Target, acylphosphatase: MTPTPSIVSTGFEVFGKVQGVWFRKYCVENGNKLRVVGWVRNTDRGTVEGIVQGEADQVEVFKQRLKTGSPKSRVDRCEYTSQATIAKLEYSNFEKR

Starting nanobody, numbered sequentially along the chain: QVQLVESGGGLVQAGGSLRLSCAASGFTVRYNIMYWYRQAPGKEREWVAAIDSGGDETEYADSVKGRFTISRDNAKNTVYLQMNSLKPEDTAVYYCYVFLYRDYWGQGTQVTVSA

Computed backbone of the complex, before any changes:
């Protein structure tokens, strides 16, 4: 029996020196290369937040890229929310908001 | 097969200039963020410069801003690092890097800046 690929959805918030350091551009590039979908934005509290959806393995790689961060960033921690298996993707691409 | 090949390194006197090239194959540089890193003896590899996909926006480490320029030639599938006003502190092996679905590094090219 071959396992059915799981589509997962994960909310995230990244804390540290993460605004003004190409972080959202970095996330968009990683998301499109990993063929995951969702969005990323800066928050009023100095963090970067978003949602990522896709195959579980690709979402895990995306989460590792969040921990690495863009070259000028310093990632102090990532918080993940709303982690769930979903029936279908809710976005068509990965974009900046 | 993804491959990055750096060239253009060498020995140069302080104040001089060099232009590094990174010839890419197996993917298109136009649609990818491309990076230069360097590693000096006894130090960790450090980021130097980046150029974004499609938009030609660039970013630089503070230590090289104003002296180094990253660029690309999409027709040749090649990324460049123009290094001006070189200092002995710039002595390092310079690496071209891209993230696709995993990390890809070139073999590096040595730059040596004599006082």
């Amino acid at each position: 029996m071959t396992p059915t690929p799981s589509i997962v959805s994960t909310g995230f918030e990244v804390f540290g020196k993460v605004q003004g350091v190409w972080f959202r551009k970095y996330c968009v590039e990683n998301g499109n290369k990993l063929r995951v979908v969702g969005w990323v934005r800066n928050t009023d509290r100095g963090t970067v937040e978003g949602i990522v959806q896709g195959e579980a393995d690709q979402v895990e790689v995306f989460k590792q890229r969040l921990k690495t961060g863009s070259p000028k960033s310093r990632v102090d921690r990532c918080e993940y929310t709303s982690q769930a298996t979903i029936a279908k993707l809710e976005y068509s691409n990965f974009e900046k908001r | 097969q993804v491959q990055l090949v750096e060239s253009g390194g060498g020995l140069v006197q302080a104040g001089g200039s060099l232009r590094l090239s990174c010839a890419a194959s197996g993917f298109t540089v136009r649609y990818n963020i491309m990076y230069w890193y360097r590693q000096a003896p006894g130090k960790e590899r450090e980021w130097v410069a980046a150029i974004d996909s499609g938009g030609d926006e660039t970013e630089y480490a503070d230590s090289v801003k104003g002296r180094f320029t990253i660029s690309r030639d999409n027709a040749k599938n090649t990324v460049y690092l123009q290094m001006n006003s070189l200092k002995p502190e710039d002595t390092a092996v310079y690496y071209c890097y891209v993230f696709l679905y995993r990390d890809y590094w070139g073999q590096g090219t040595q730059v040596t800046v004599s006082a």

All structures and outcomes here are computed predictions, not experimental measurements.

## Trial 1

Do Asn32Ser in the binder's CDR1 and Ser53Ala in CDR2 disrupt association with the target?

Prediction: No, association is promoted. Ser32 keeps asparagine's hydrogen bond to target Lys33, while Ala53 gives up serine's bond to target Glu29. The binder's Ile33 backbone now bonds to Glu29, and its Leu100 packs against Lys33. Smaller side chains may let the loops settle closer, though neither replacement is tested alone. This variant becomes the reference, the best design so far, on which further trials build.

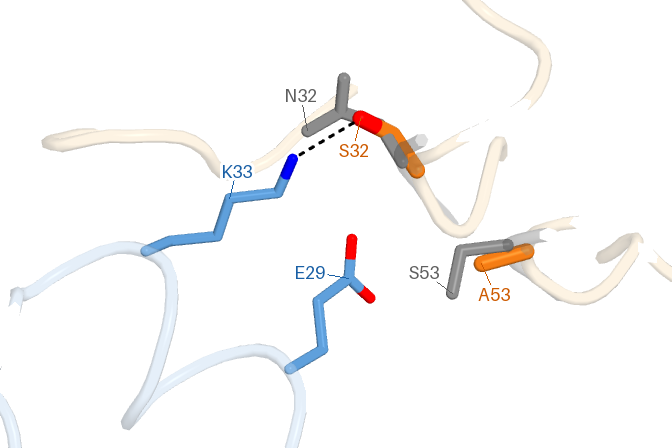
Asn32Ser and Ser53Ala near target Glu29 and Lys33, with old side chains gray, new ones orange and target residues blue. Here and below, any dashes link polar atoms that lie close in one sampled model; some don't hold up in repeat predictions, and the text doesn't count them.

## Trial 2

Would Ala50Leu and Asp52Arg in CDR2, with Tyr101His in CDR3, make a stronger or a weaker candidate?

Prediction: Much weaker, with no reliable binding pose. In the reference, Ala50 and Asp52 touch target Trp22, Asp52 forms a salt bridge with target Lys25, and Tyr101 only grazes the surface. Arginine facing lysine is a likely problem, and leucine may add crowding.

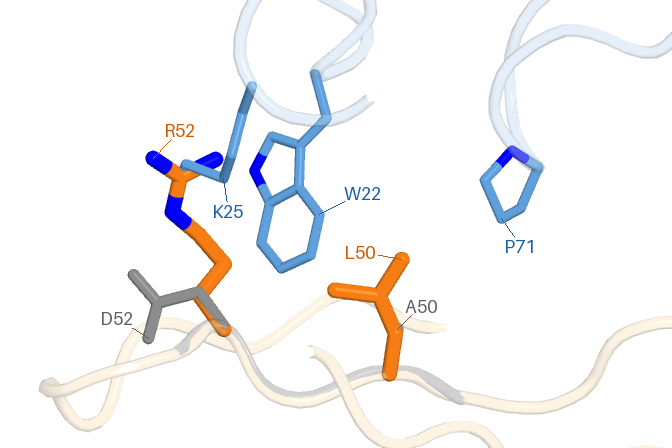
Ala50Leu and Asp52Arg laid onto the earlier pose, near target Trp22, Lys25 and Pro71.

## Trial 3

Do Ser32Val in CDR1 and Glu59Leu in CDR2 improve complementarity at the interface?

Prediction: No, binding worsens. Val32 touches target Lys33 but cannot supply serine's hydrogen bond, and binder Leu100 loses contact with that lysine. Leu59 still rests on target Trp22, but has only packing to offer target Lys72 where glutamate made a salt bridge. Either lost polar interaction could explain the decline.

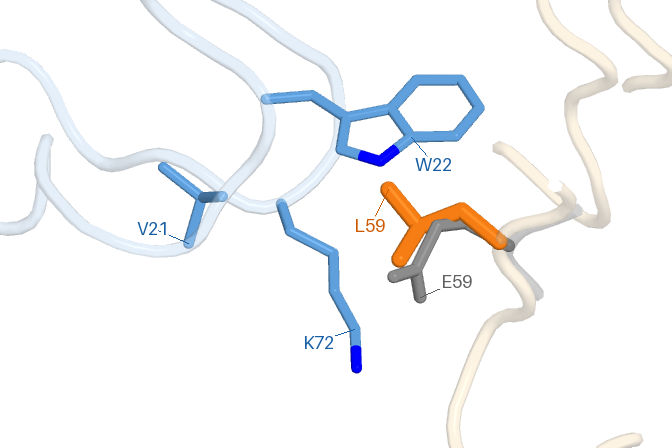
Glu59Leu beside target Val21, Trp22 and Lys72.

## Trial 4

Do Tyr101Trp and Asp103Tyr, both in CDR3, disrupt association?

Prediction: Yes, severely, and the binder cannot be placed with confidence. Tyr101 barely reaches target Lys33 and Leu34, whereas Asp103 forms a salt bridge with target Arg65. Removing that negative charge is a plausible cause, although the added bulk at either position may contribute.

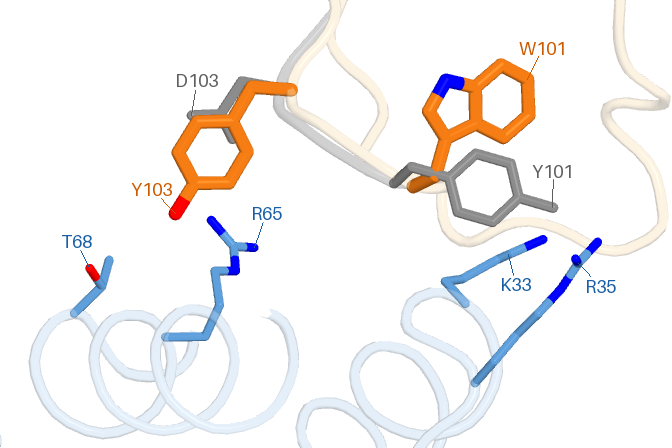
Tyr101Trp and Asp103Tyr laid onto the earlier pose, near target Lys33, Arg35, Arg65 and Thr68.

## Trial 5

Would Ser32Leu alone, in CDR1, make a stronger or a weaker candidate?

Prediction: Far weaker, it seems, with no dependable pose. Serine's hydroxyl can hydrogen-bond to target Lys33; leucine is larger and has no polar group. Taken with the valine variant, this suggests that a hydrophobic side chain is poorly suited here.

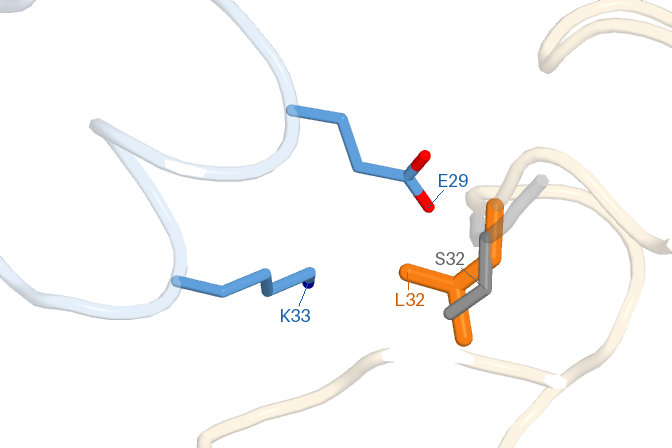
Ser32Leu beside target Glu29 and Lys33.

## Trial 6

Do Glu57Pro and Glu59Tyr in CDR2, with Phe99Asn in CDR3, improve complementarity?

Prediction: No, binding worsens greatly and the pose becomes uncertain. In the reference, Glu57 pairs with target Lys25, Glu59 pairs with target Lys72, and Phe99 lies against target Asn30, Leu34 and Arg65. The variant removes both charges and the aromatic ring together, so their separate costs are unknown.

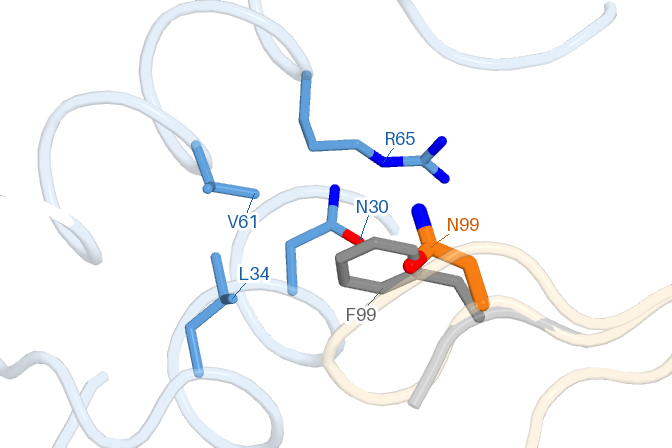
Phe99Asn laid onto the earlier pose, among target Asn30, Leu34, Val61 and Arg65.

## Trial 7

Do Ser32Asn in CDR1 and Arg102Glu in CDR3 disrupt association?

Prediction: Yes, association is weakened. Asn32 preserves the hydrogen bond to target Lys33, but binder Leu100 no longer packs there. Neither arginine nor glutamate at 102 makes steady contact with the target. The lost packing may matter, though an indirect effect of the charge reversal is also possible.

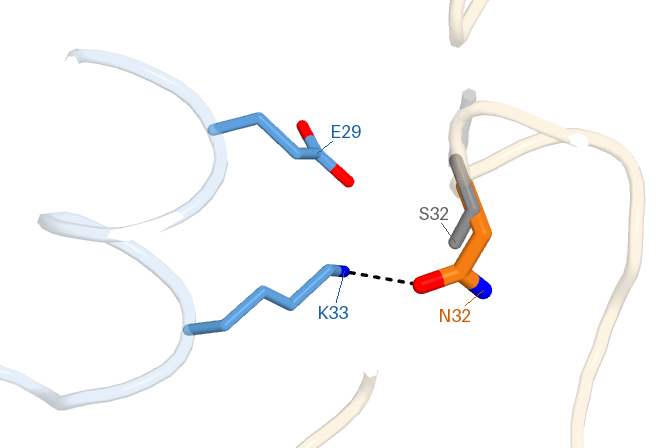
Ser32Asn beside target Glu29 and Lys33.

## Trial 8

Would Asp52Arg on its own, in CDR2, make a stronger or a weaker candidate?

Prediction: Much weaker, leaving no trustworthy pose. Asp52 fits against target Trp22 and Lys25 and complements the lysine's charge. Arginine probably both crowds the site and repels the lysine. This replacement would be enough to account for the result of trial 2.

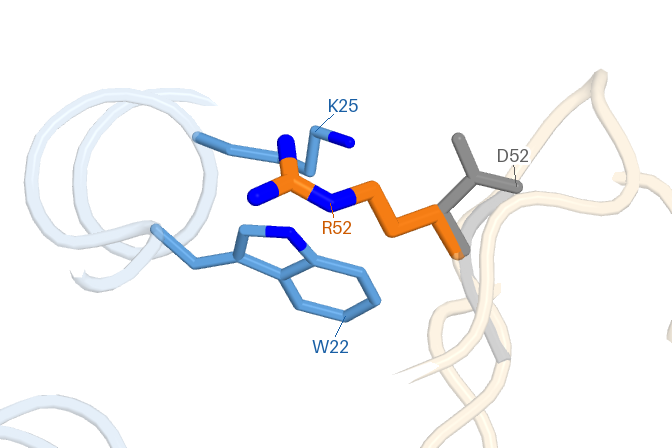
Asp52Arg laid onto the earlier pose, beside target Trp22 and Lys25.

## Trial 9

Do Gly55Asp in CDR2, with Tyr101Glu and Arg102Leu in CDR3, improve complementarity?

Prediction: Yes, binding improves. Positions 55 and 102 make no steady target contact before or after, and Glu101 only brushes target Leu34. Binder Phe99, however, extends its packing to target Lys33. Each replacement makes the binder more negative, which may suit a site rich in lysine and arginine, but none can be credited individually. All three enter the reference.

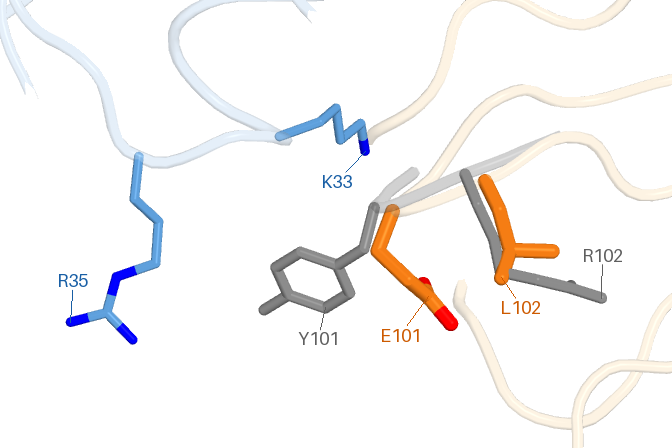
Tyr101Glu and Arg102Leu near target Lys33 and Arg35.

## Trial 10

Do Ser32Glu in CDR1 and Ala50Trp in CDR2 disrupt association?

Prediction: Yes, badly, with no credible pose remaining. Glutamate could in principle pair with target Lys33, but it is longer than the serine bonded there and lies near target Glu29. Tryptophan may not fit where alanine has sat against target Trp22. Either could be responsible.

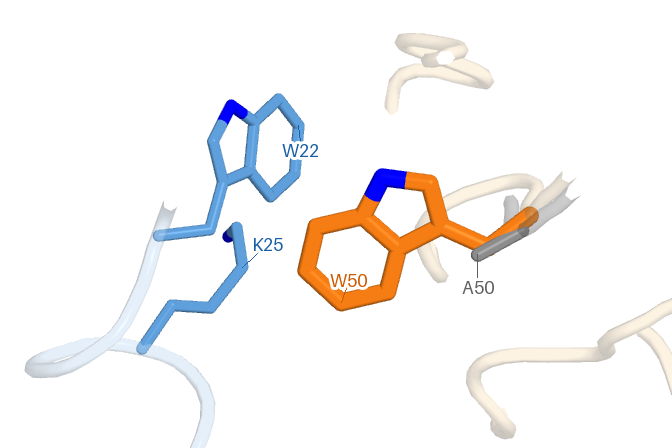
Ala50Trp beside target Trp22 and Lys25.

## Trial 11

Would Ser32Asn in CDR1 with Ala50Phe in CDR2 make a stronger or a weaker candidate?

Prediction: Far weaker, and the binder's placement is unresolved. Asn32 has bonded to target Lys33 in earlier designs, so suspicion falls on the phenylalanine. Every enlargement of Ala50 has accompanied a lost pose, suggesting little room near target Trp22, though none is tested alone.

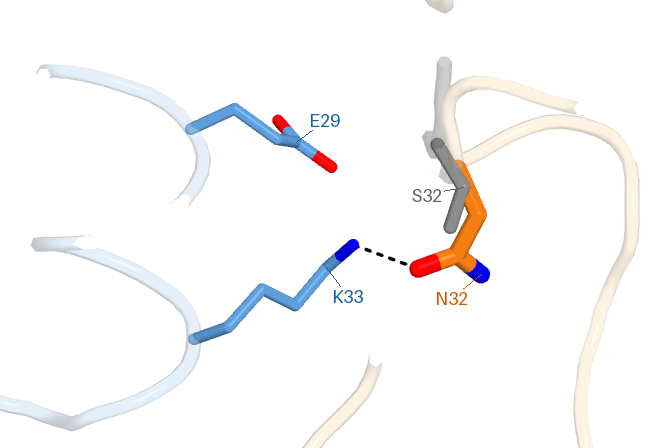
Ser32Asn near target Glu29 and Lys33.

## Trial 12

Does Ile33Val in CDR1 improve complementarity?

Prediction: No, binding worsens sharply. Valine retains both the backbone hydrogen bond and the packing with target Glu29, but binder Asp52 loses its packing against target Lys25. Isoleucine's extra carbon may help support that neighboring contact. The contacts do not fully explain so large an effect.

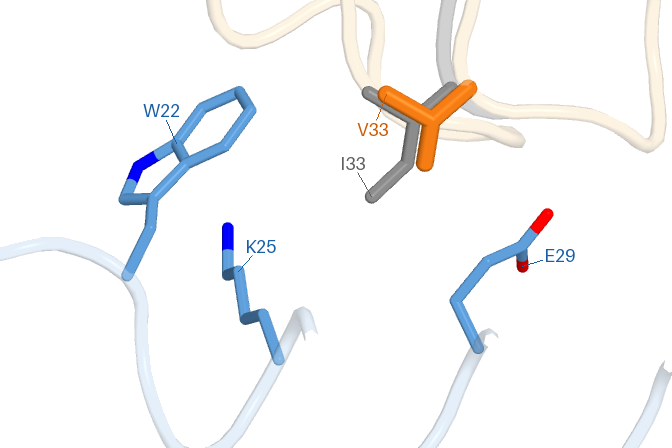
Ile33Val near target Trp22, Lys25 and Glu29.

## Trial 13

Do Ser32Asn in CDR1 and Glu101Gly in CDR3 disrupt association?

Prediction: No, association is essentially unaffected. Asn32 keeps the hydrogen bond to target Lys33, and Gly101, like glutamate, hardly touches the target. The binder's Tyr31 backbone and Leu100 lose their contacts with Lys33, perhaps offset by new packing of binder Ile33 on target Lys25. Asparagine thus appears tolerable at 32 in this setting. The reference stays as it is.

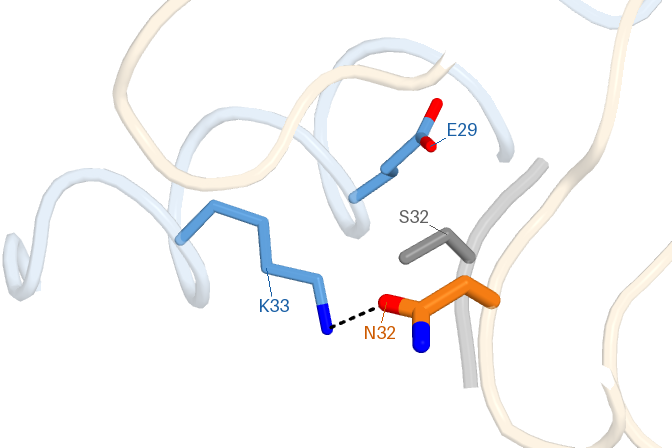
Ser32Asn next to target Glu29 and Lys33.

## Trial 14

Would Leu100Tyr and Glu101Met, both in CDR3, make a stronger or a weaker candidate?

Prediction: Weaker, it seems. Tyr100 packs on target Lys33 as leucine does, Met101 skims target Lys33, Leu34 and Gln58, and binder Ile33 gains contact with target Lys25. These contacts do not explain the decline. Lost charge alone is a doubtful explanation, since trial 13 also removes Glu101 without a net cost.

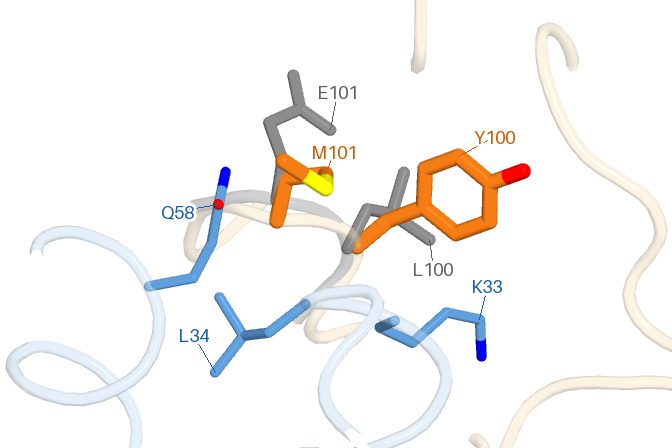
Leu100Tyr and Glu101Met near target Lys33, Leu34 and Gln58.

## Trial 15

Do Asp52Tyr in CDR2, with Phe99Tyr and Leu100Arg in CDR3, improve complementarity?

Prediction: No, binding deteriorates greatly, without a convincing pose. Tyr52 cannot form aspartate's salt bridge with target Lys25. Tyr99 adds a hydroxyl to a ring nestled among target Asn30, Lys33, Leu34 and Arg65, and Arg100 brings positive charge to where leucine rests on Lys33. Any of these could contribute.

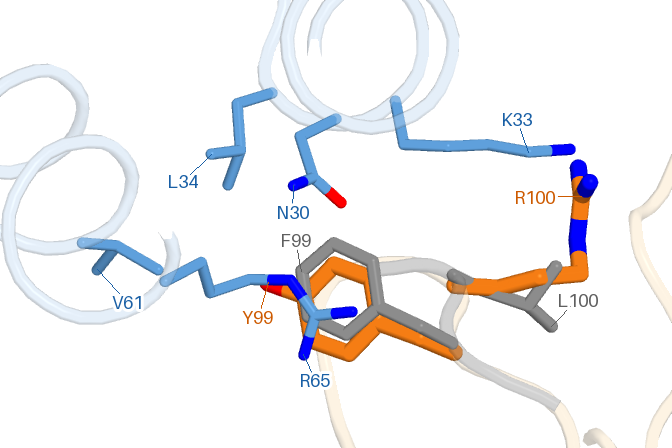
Phe99Tyr and Leu100Arg laid onto the earlier pose, near target Asn30, Lys33, Leu34, Val61 and Arg65.

## Trial 16

Do Asp52Tyr and Glu57Ser in CDR2, with Phe99Trp in CDR3, disrupt association?

Prediction: Yes, profoundly, and no pose is well supported. Asp52 and Glu57 both touch target Trp22 and form salt bridges with target Lys25, so the variant strips that lysine of its acidic partners. Trp99 may also be too large for phenylalanine's place by target Leu34 and Arg65, but its effect cannot be separated.

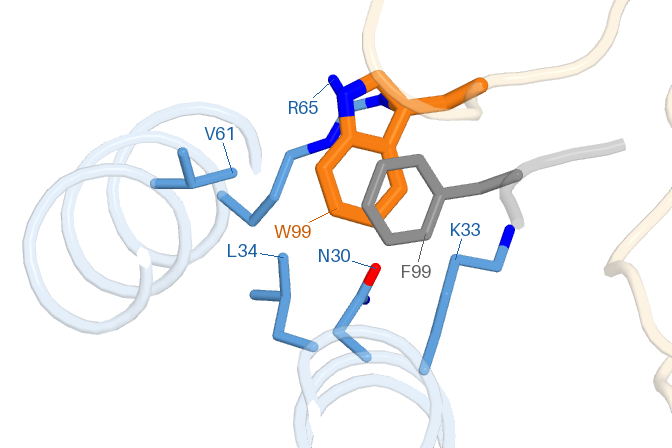
Phe99Trp among target Asn30, Lys33, Leu34, Val61 and Arg65.

## Trial 17

Would Ile33Met in CDR1 with Leu100Gly in CDR3 make a stronger or a weaker candidate?

Prediction: Much weaker, with the bound arrangement left in doubt. Methionine changes the shape that sits against target Glu29, while glycine removes the side chain that packs on target Lys33 and may loosen the loop. Together with trial 12, this hints that position 33 needs isoleucine's particular shape.

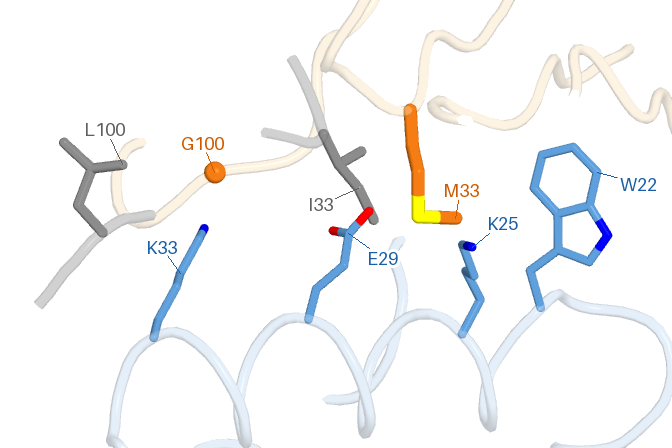
Ile33Met and Leu100Gly near target Trp22, Lys25, Glu29 and Lys33.

## Trial 18

Does Tyr31Ser in CDR1 improve complementarity?

Prediction: Yes, binding improves. Position 31 hydrogen-bonds to target Lys33 through its backbone both before and after, so the tyrosine ring appears dispensable. The contacts do not reveal why serine does better. The replacement is kept in the reference.

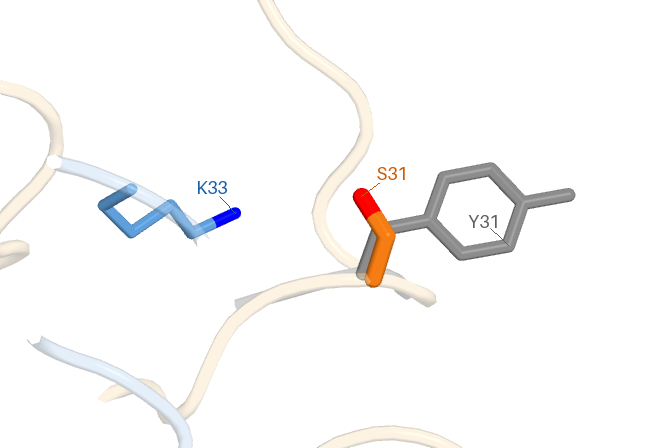
Tyr31Ser beside target Lys33.

## What the predictions favor

The best design overall comes from trial 18 and carries Tyr31Ser, Asn32Ser, Ser53Ala, Gly55Asp, Tyr101Glu and Arg102Leu. It has a confidently modelled interface and is predicted to bind far better than the starting nanobody.

Final sequence: QVQLVESGGGLVQAGGSLRLSCAASGFTVRSSIMYWYRQAPGKEREWVAAIDAGDDETEYADSVKGRFTISRDNAKNTVYLQMNSLKPEDTAVYYCYVFLELDYWGQGTQVTVSA

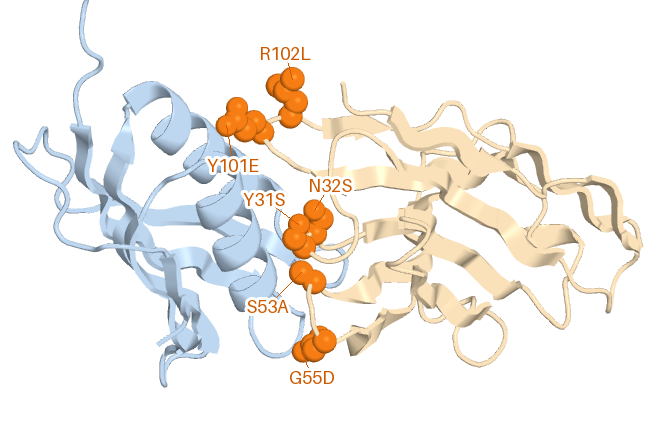
The final complex, with the target pale blue, the binder pale orange and the side chains that differ from the start as orange spheres.

The predictions favor acidic binder residues opposite the target's positive charges: Asp52 and Glu57 at Lys25, Glu59 at Lys72, and Asp103 at Arg65. Only Asp52 is tested alone, so the case for the others is less direct.

Around target Glu29 and Lys33, they favor serine at binder position 31, a small hydrogen-bonding side chain at 32, and isoleucine at 33. In CDR3, Phe99 and Leu100 provide hydrophobic packing against the helical surface around target Lys33. Binder Tyr35 and Trp47 on target Pro71, and binder Tyr97 bonded to target Arg65, also belong to the interface but are never varied.

Positions 55, 101 and 102 make little direct contact and appear to offer room for adjusting charge. The predictions argue against arginine at 52, hydrophobic residues at 32, even a modest shortening of Ile33 and, more tentatively, bulky side chains at 50.